Engineer: How does a helical minibinder grip a surface where acidic side chains lie among hydrophobic patches and exposed backbone? That is the problem at this site on a Nudix hydrolase domain-containing protein from Actinomycetes.

The target is: MPDATERNLVRKVVGYVLRDDRLLVFTHDDVPLEEAGIQVPAGSIERGEEPRDAAAREVLEETGVETRVVKELGIEHYDISPSRPEIHERHFFQLEPADADLPERWAAGEFSPSGSGAGARWTCWWLPIEHGHVLSAGFGARLGQLDLGRG

The 68-residue starting binder is: NISEKELLKMIIRADKNLEQVKKAFKEYVAKNGADSENDPMGKVFKKAIKEDMEILEGLLQRLQAMQQ

The two are predicted to dock like this:
Amino acid sequence: MPDATERNLVRKVVGYVLRDDRLLVFTHDDVPLEEAGIQVPAGSIERGEEPRDAAAREVLEETGVETRVVKELGIEHYDISPSRPEIHERHFFQLEPADADLPERWAAGEFSPSGSGAGARWTCWWLPIEHGHVLSAGFGARLGQLDLGRG
Amino acid sequence: NISEKELLKMIIRADKNLEQVKKAFKEYVAKNGADSENDPMGKVFKKAIKEDMEILEGLLQRLQAMQQ
């Protein structure tokens, strides 16, 4: 609940979908990789929505992958000043795919009639976890908390 | 409107994020050879470093302004 002196607190989720020590990421189809970078599923928590449910929803919306949350990785605050007087409260989750059979790459995008990012197209793929800190702007902040399946 | 304590916490996090990206880039180049510094992945690492440096610099400027 925001207070009367607020910085606009915006609640966000960040989803680390992990399979075989690889991280589900996406890259925009129409922007050079070195400009748009590599992204993980993320988005706003809706009013009345539990953070873990928001994480699975954003993954499904952005990548088409059904997942389940397997671990809550904690919360980080990120100040997006000077763009806006906002602090993002980012809830990080480890998720895993519900189905074992997923391709190495597939097309996705955001064309929801209710979505704010309508018209964007991207390609989903699996990034080796040792390269996970290529995620900028604090999106790599909880990679150290992942439960890896190394034998 | 941020307290100095909260700002210092954000600075510590931003510094940690930057150091993690720098370390990952160094390891990537060490594994893949010097030419990888400028391959597509190397350029993404450089972009991430630049962005995290700008975030840290902005927070430090806010701290300096708060202490005047």

Analyst: All structures and binding effects here are inferred by computation, not observed. Each variant is made from, and compared with, the best design so far, called the reference.

Engineer: What does the binder mutation Tyr28→His do in helix 1?

Analyst: It ranks worse, so Tyr28 stays. Tyrosine rests against target His131, whereas the variant has no reliably predicted placement. The larger ring may matter, but the cause is uncertain.

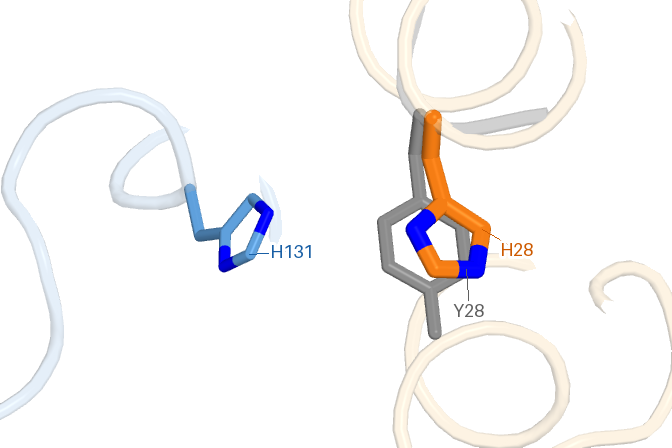
Tyr28→His beside target His131, with the old side chain gray, the new one orange and the target blue. Each close-up shows one of several predicted models, with close polar atoms joined by dashes; the text counts only contacts that most of the models share.

Engineer: And Lys47→Phe with Glu51→Leu, in helix 3?

Analyst: The modelled interaction gets stronger, making this the reference. Phe47 covers the same target loop as lysine, Glu34 through Gly37. Leu51 gives up glutamate's hydrogen bond to target Ser136 and only grazes that area, while binder Met41 trades target Ile38 for Leu127. Nonpolar side chains may be cheaper to bury here, though neither mutation is isolated.

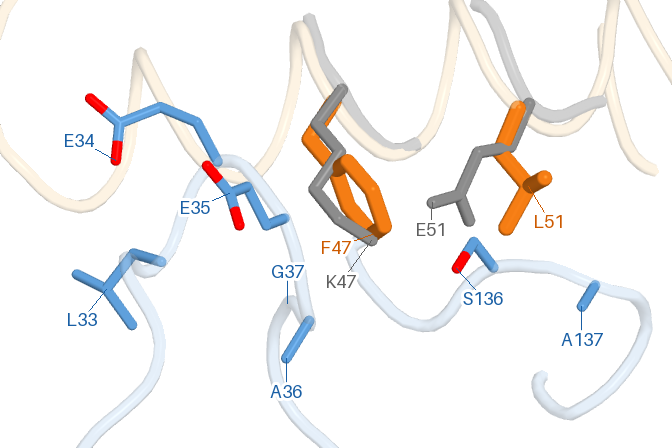
Lys47→Phe and Glu51→Leu with target Leu33 through Gly37, Ser136 and Ala137.

Engineer: What about Glu6→Leu in helix 1?

Analyst: It comes out ahead in the prediction and is kept. Glutamate has no lasting contact, but leucine meets target His77, plausibly extending the hydrophobic interface. Binder Met10, Arg13 and Met41 gain packing on target Tyr78, Ala141 and Ile38 respectively, although binder Asp52 loses contact with target Ser136.

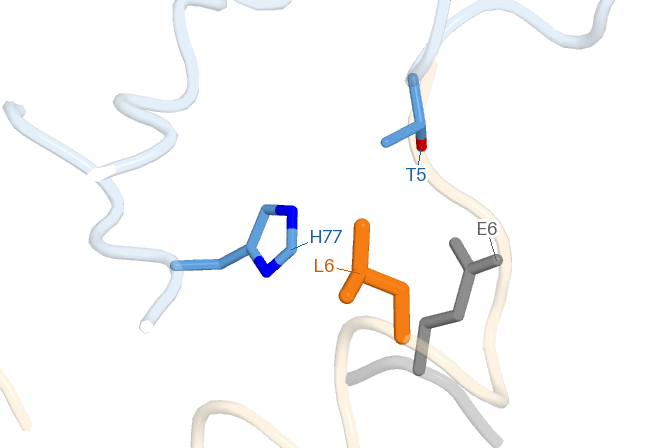
Glu6→Leu with target Thr5 and His77.

Engineer: How does Phe47→Asp fare?

Analyst: It ranks far worse, so Phe47 remains. The ring's broad coverage of the target loop shrinks to a marginal touch on Glu34. Lost packing and repulsion from target Glu34 and Glu35 probably both contribute.

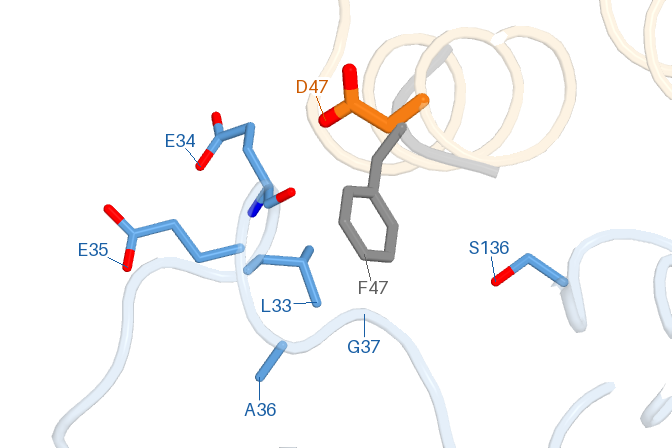
Phe47→Asp with target Leu33 through Gly37 and Ser136.

Engineer: And Ile55→Gln in helix 3?

Analyst: This ranks better and becomes the reference. Isoleucine lies against target Tyr78 and Ala137. Glutamine keeps Tyr78 and hydrogen-bonds to the backbone of target Asp79. Its amide apparently satisfies a polar group that isoleucine cannot, outweighing the loss of binder Asp52's hydrogen bond to the target Ala137 backbone.

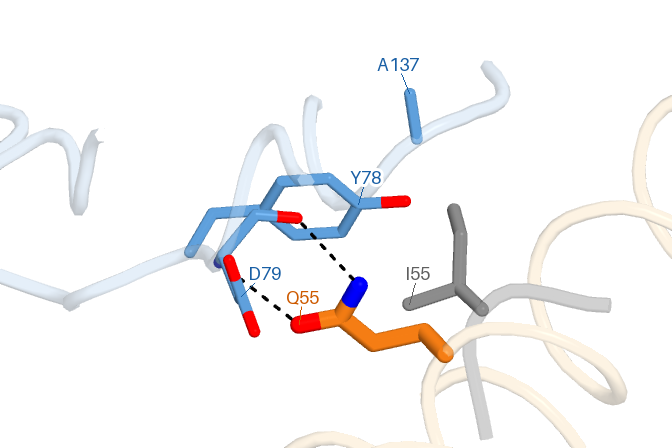
Ile55→Gln with target Tyr78, Asp79 and Ala137.

Engineer: What happens with Tyr28→Met plus Gln55→Glu?

Analyst: The pair falls far behind in the prediction and is dropped. In the reference, Tyr28 brushes target His131 and Gln55 bonds to the target backbone; the variant cannot be placed with confidence. Glutamate lacks the amide's hydrogen-bond donor and could repel target Asp79, but either mutation may be responsible.

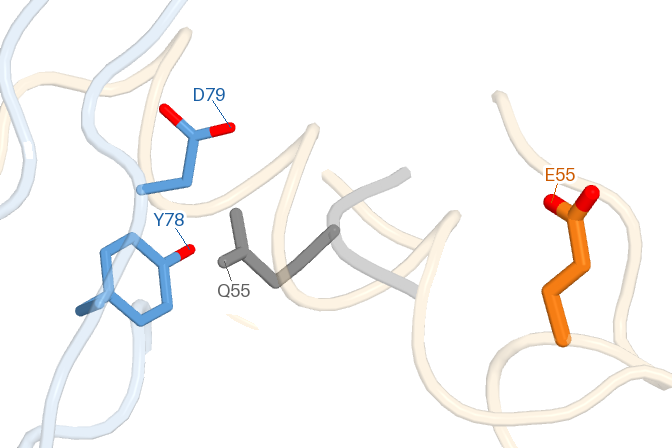
Gln55→Glu, overlaid on the earlier design's pose, with target Tyr78 and Asp79.

Engineer: What about Asn17→Asp in helix 1?

Analyst: The modelled interaction gets much weaker, so Asn17 stays. Asparagine only skims target Gly138 and Ala141, and aspartate skims just Gly138. Yet the binder shifts, losing Gln55's backbone hydrogen bond and some packing by its Met41 and Phe47. Perhaps this spot cannot accommodate a negative charge.

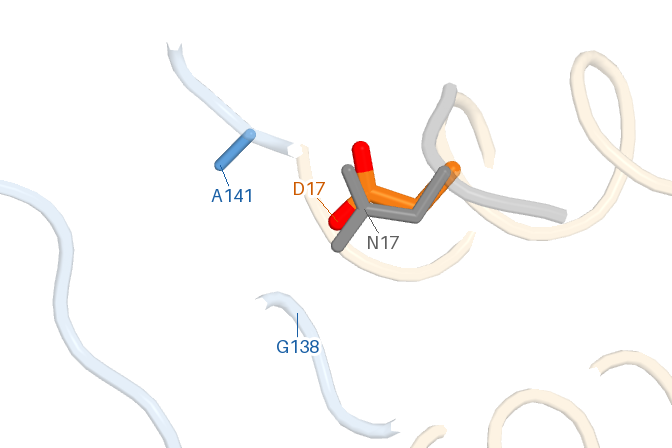
Asn17→Asp with target Gly138 and Ala141.

Engineer: And Gln20→Asn in helix 1 with Val44→Ala in helix 3?

Analyst: Together they rank better, and both carry forward. Position 20 keeps target His133, while Ala44 retains target Ile38 but loses Leu33 and Val134. Binder Met41 also leaves Ile38. However, binder Lys31 and Lys43 gain salt bridges to target Glu130 and Glu34. Shorter side chains may let those charges meet, though the credit cannot be divided.

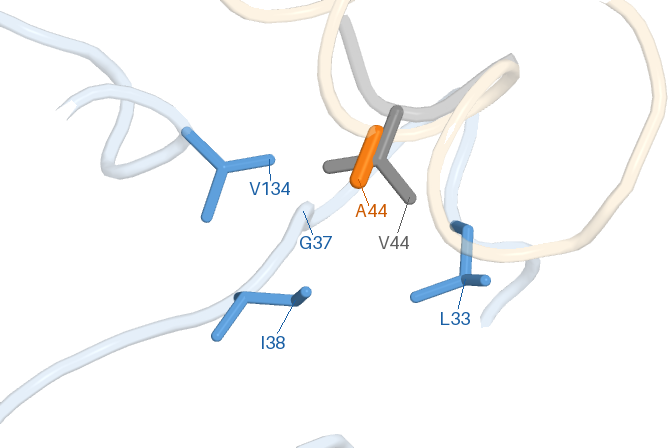
Val44→Ala with target Leu33, Gly37, Ile38 and Val134.

Engineer: What comes of Asn20→Leu with Ala65→Phe?

Analyst: The ranking is about the same, and the reference stands. Either residue at 20 lies against target His133, and neither at 65, late in helix 3, finds a steady partner.

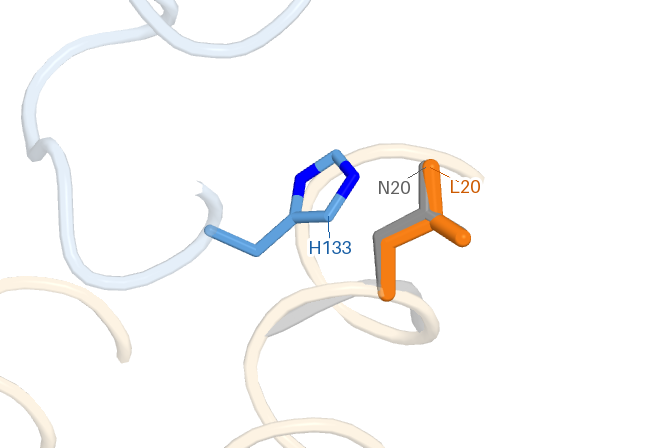
Asn20→Leu with target His133.

Engineer: How about Met41→Phe in helix 3?

Analyst: It comes out level in the prediction, so Met41 stays. The ring keeps methionine's contacts with target Leu127, His131 and Val134 and adds Ile38 and Trp125. The contacts do not explain why that brings no gain.

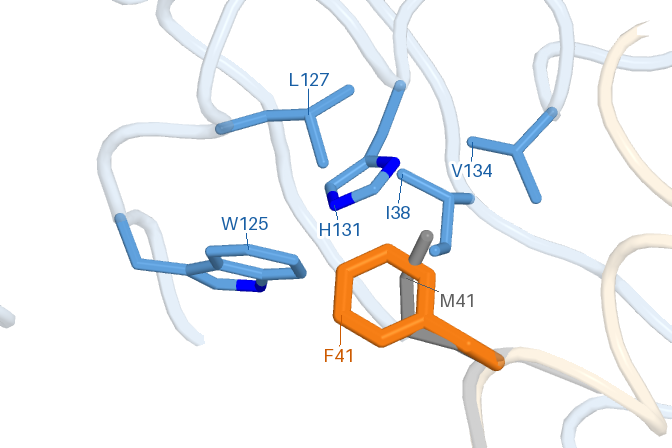
Met41→Phe with target Ile38, Trp125, Leu127, His131 and Val134.

Engineer: And Met66→Phe in helix 3?

Analyst: The modelled interaction is essentially unchanged, and Met66 remains. Neither side chain engages the target consistently.

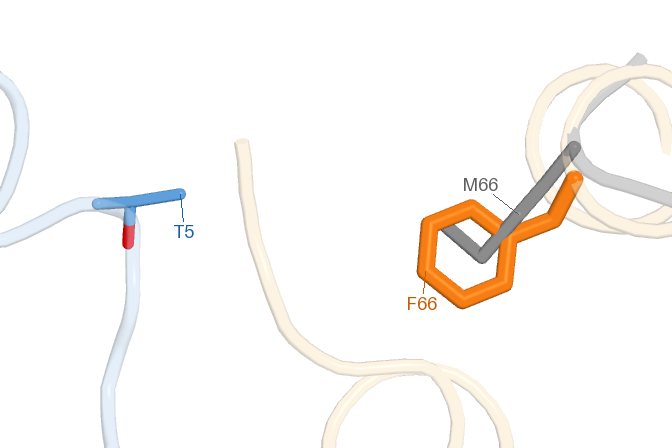
Met66→Phe with target Thr5.

Engineer: What does Ile2→Val do in the opening loop?

Analyst: It ranks about equally and is not kept. The shorter valine still reaches target Ile87, as isoleucine does.

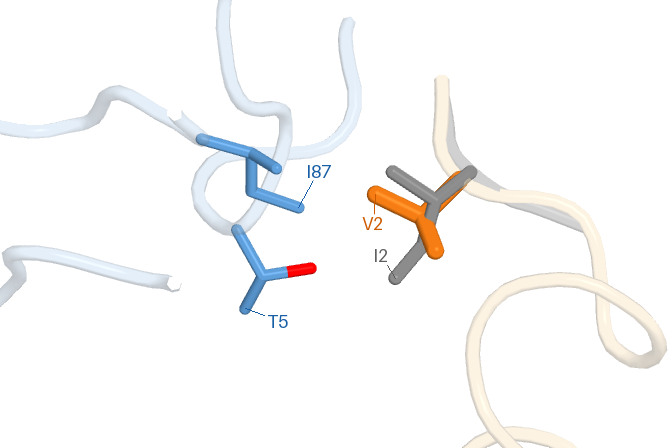
Ile2→Val with target Thr5 and Ile87.

Engineer: And Ala24→Val in helix 1?

Analyst: The prediction is about even, leaving Ala24 in place. Alanine grazes target His133, while valine packs against both His131 and His133. Losing the salt bridge from binder Lys31 to target Glu130 may offset that gain.

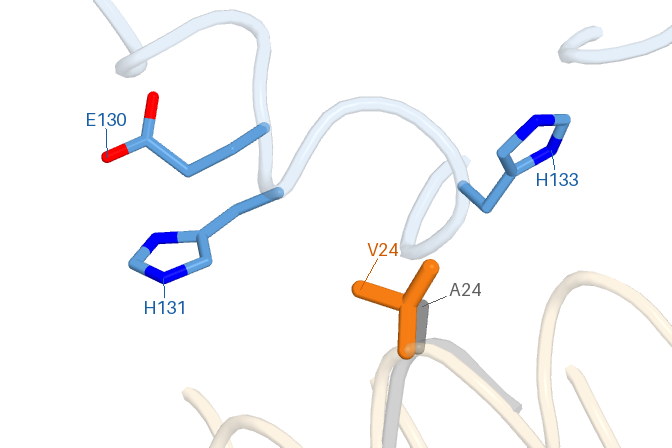
Ala24→Val with target Glu130, His131 and His133.

Engineer: What about Lys43→Gln with Arg62→Leu, both in helix 3?

Analyst: The ranking holds steady, as does the reference. Salt bridges to target Glu34 and Asp79 disappear. Gln43 brushes target Leu33 and Glu34, and Leu62 meets target Thr5 and Arg7. Removing arginine's positive charge from beside Arg7 may compensate, or these bridges may contribute little.

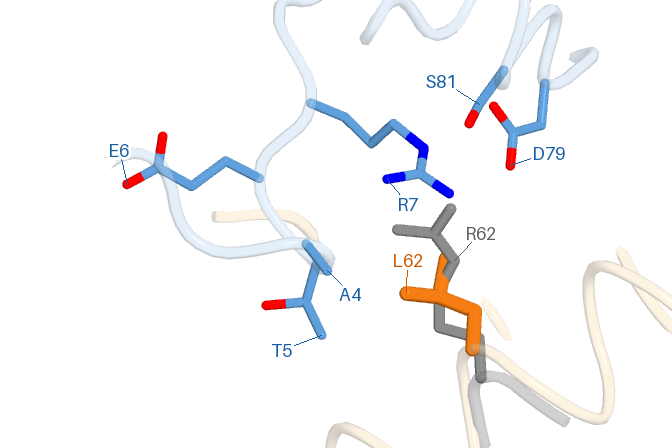
Arg62→Leu with target Ala4 through Arg7, Asp79 and Ser81.

Engineer: How does Ala65→Pro fare?

Analyst: It ties with the reference and is not adopted. Neither residue holds a target contact. Proline disrupts helices, but probably costs little so near the chain's end.

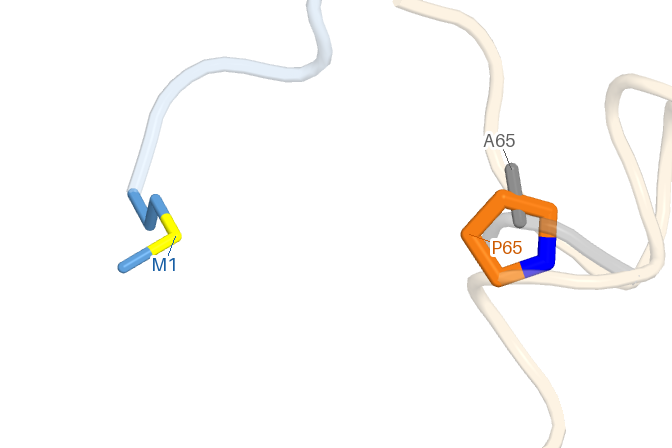
Ala65→Pro with target Met1.

Engineer: And Ala48→Leu with Gln55→Ile, in helix 3?

Analyst: This ranks far worse and is discarded. Ala48 sits against target Ser136 and Gln55 bonds to the target Asp79 backbone, but the variant yields no dependable pose. Earlier references tolerate Ile55, so crowding by Leu48 is a plausible, unproven cause.

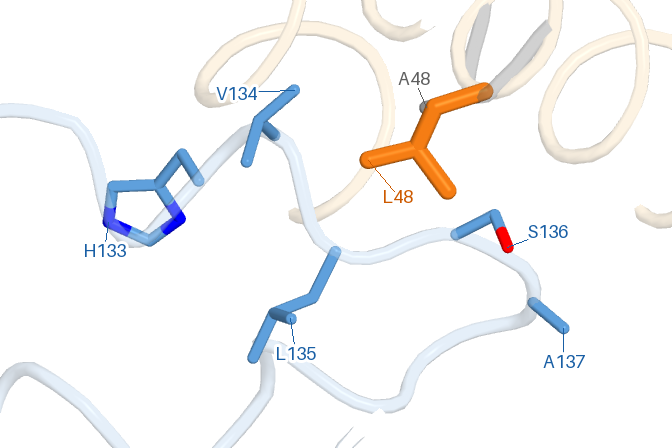
Ala48→Leu, overlaid on the earlier design's pose, with target His133 through Ala137.

Engineer: What about Arg13→Thr in helix 1 with Gln55→Ile?

Analyst: The modelled interaction gets weaker, so neither is kept. Arg13 makes a salt bridge to target Glu76 and a hydrogen bond to the Ala141 backbone; threonine only hydrogen-bonds to Glu76. Ile55 keeps target Tyr78 but loses the Asp79 backbone bond. Binder Asp52 regains its bond to target Ala137 and binder Leu59 meets Asp79, apparently without covering the losses.

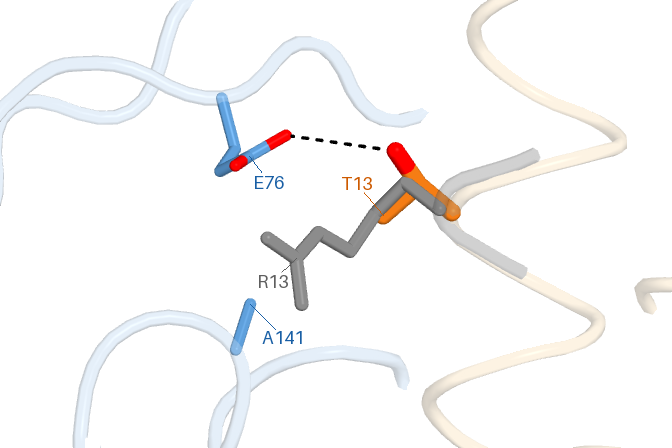
Arg13→Thr with target Glu76 and Ala141.

Engineer: And Ile2→Leu?

Analyst: The prediction barely moves, and Ile2 stays. Leucine loses the steady contact with target Ile87, suggesting that this contact matters little.

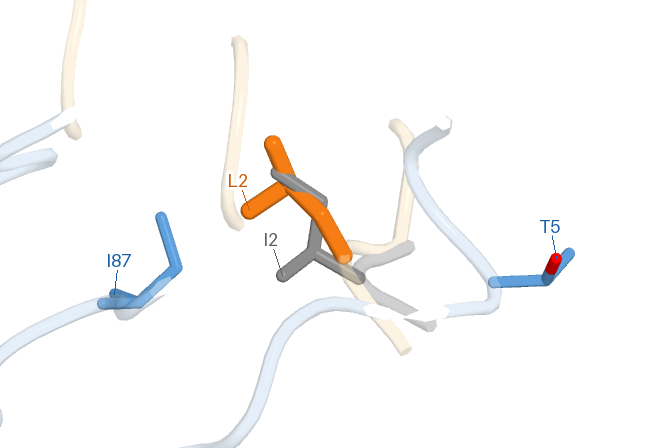
Ile2→Leu with target Thr5 and Ile87.

Engineer: Which design is best overall?

Analyst: The one carrying Glu6→Leu, Gln20→Asn, Val44→Ala, Lys47→Phe, Glu51→Leu and Ile55→Gln. It ranks far better than the start, with a confidently predicted interface.

Its sequence is: NISEKLLLKMIIRADKNLENVKKAFKEYVAKNGADSENDPMGKAFKFAIKLDMEQLEGLLQRLQAMQQ

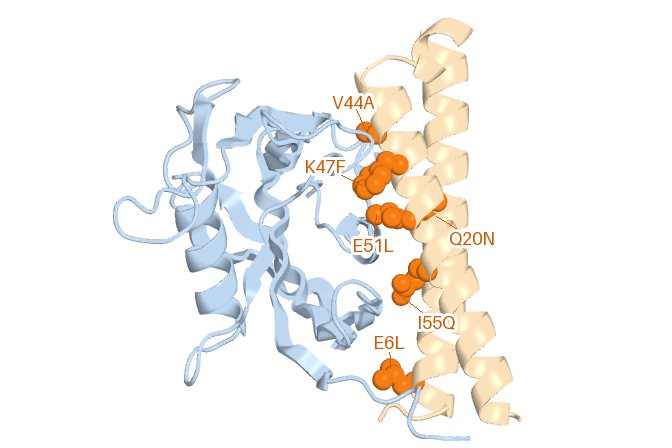
The final complex, with the target pale blue, the binder pale orange and side chains that differ from the start as orange spheres.

Engineer: So what does this target want from a binder?

Analyst: Along the target strand from Glu76 to Asp79, the predictions favor leucine at binder position 6 and a glutamine at 55 that bonds to backbone, with Met10 packing alongside and probably Arg13 pairing with the acid. Against the target's loops, they favor aromatic Phe47 together with Leu51, and compact Ala44 together with Asn20. Binder Met41 and Phe45 cover the hydrophobic patch around target Val134, and phenylalanine serves equally at 41.

They also favor keeping the binder's Tyr28, a neutral Asn17 and probably a small residue at 48. The things to avoid are negative charge at 17 and 47, and possibly at 55, while the mutations near the binder's ends make little predicted difference.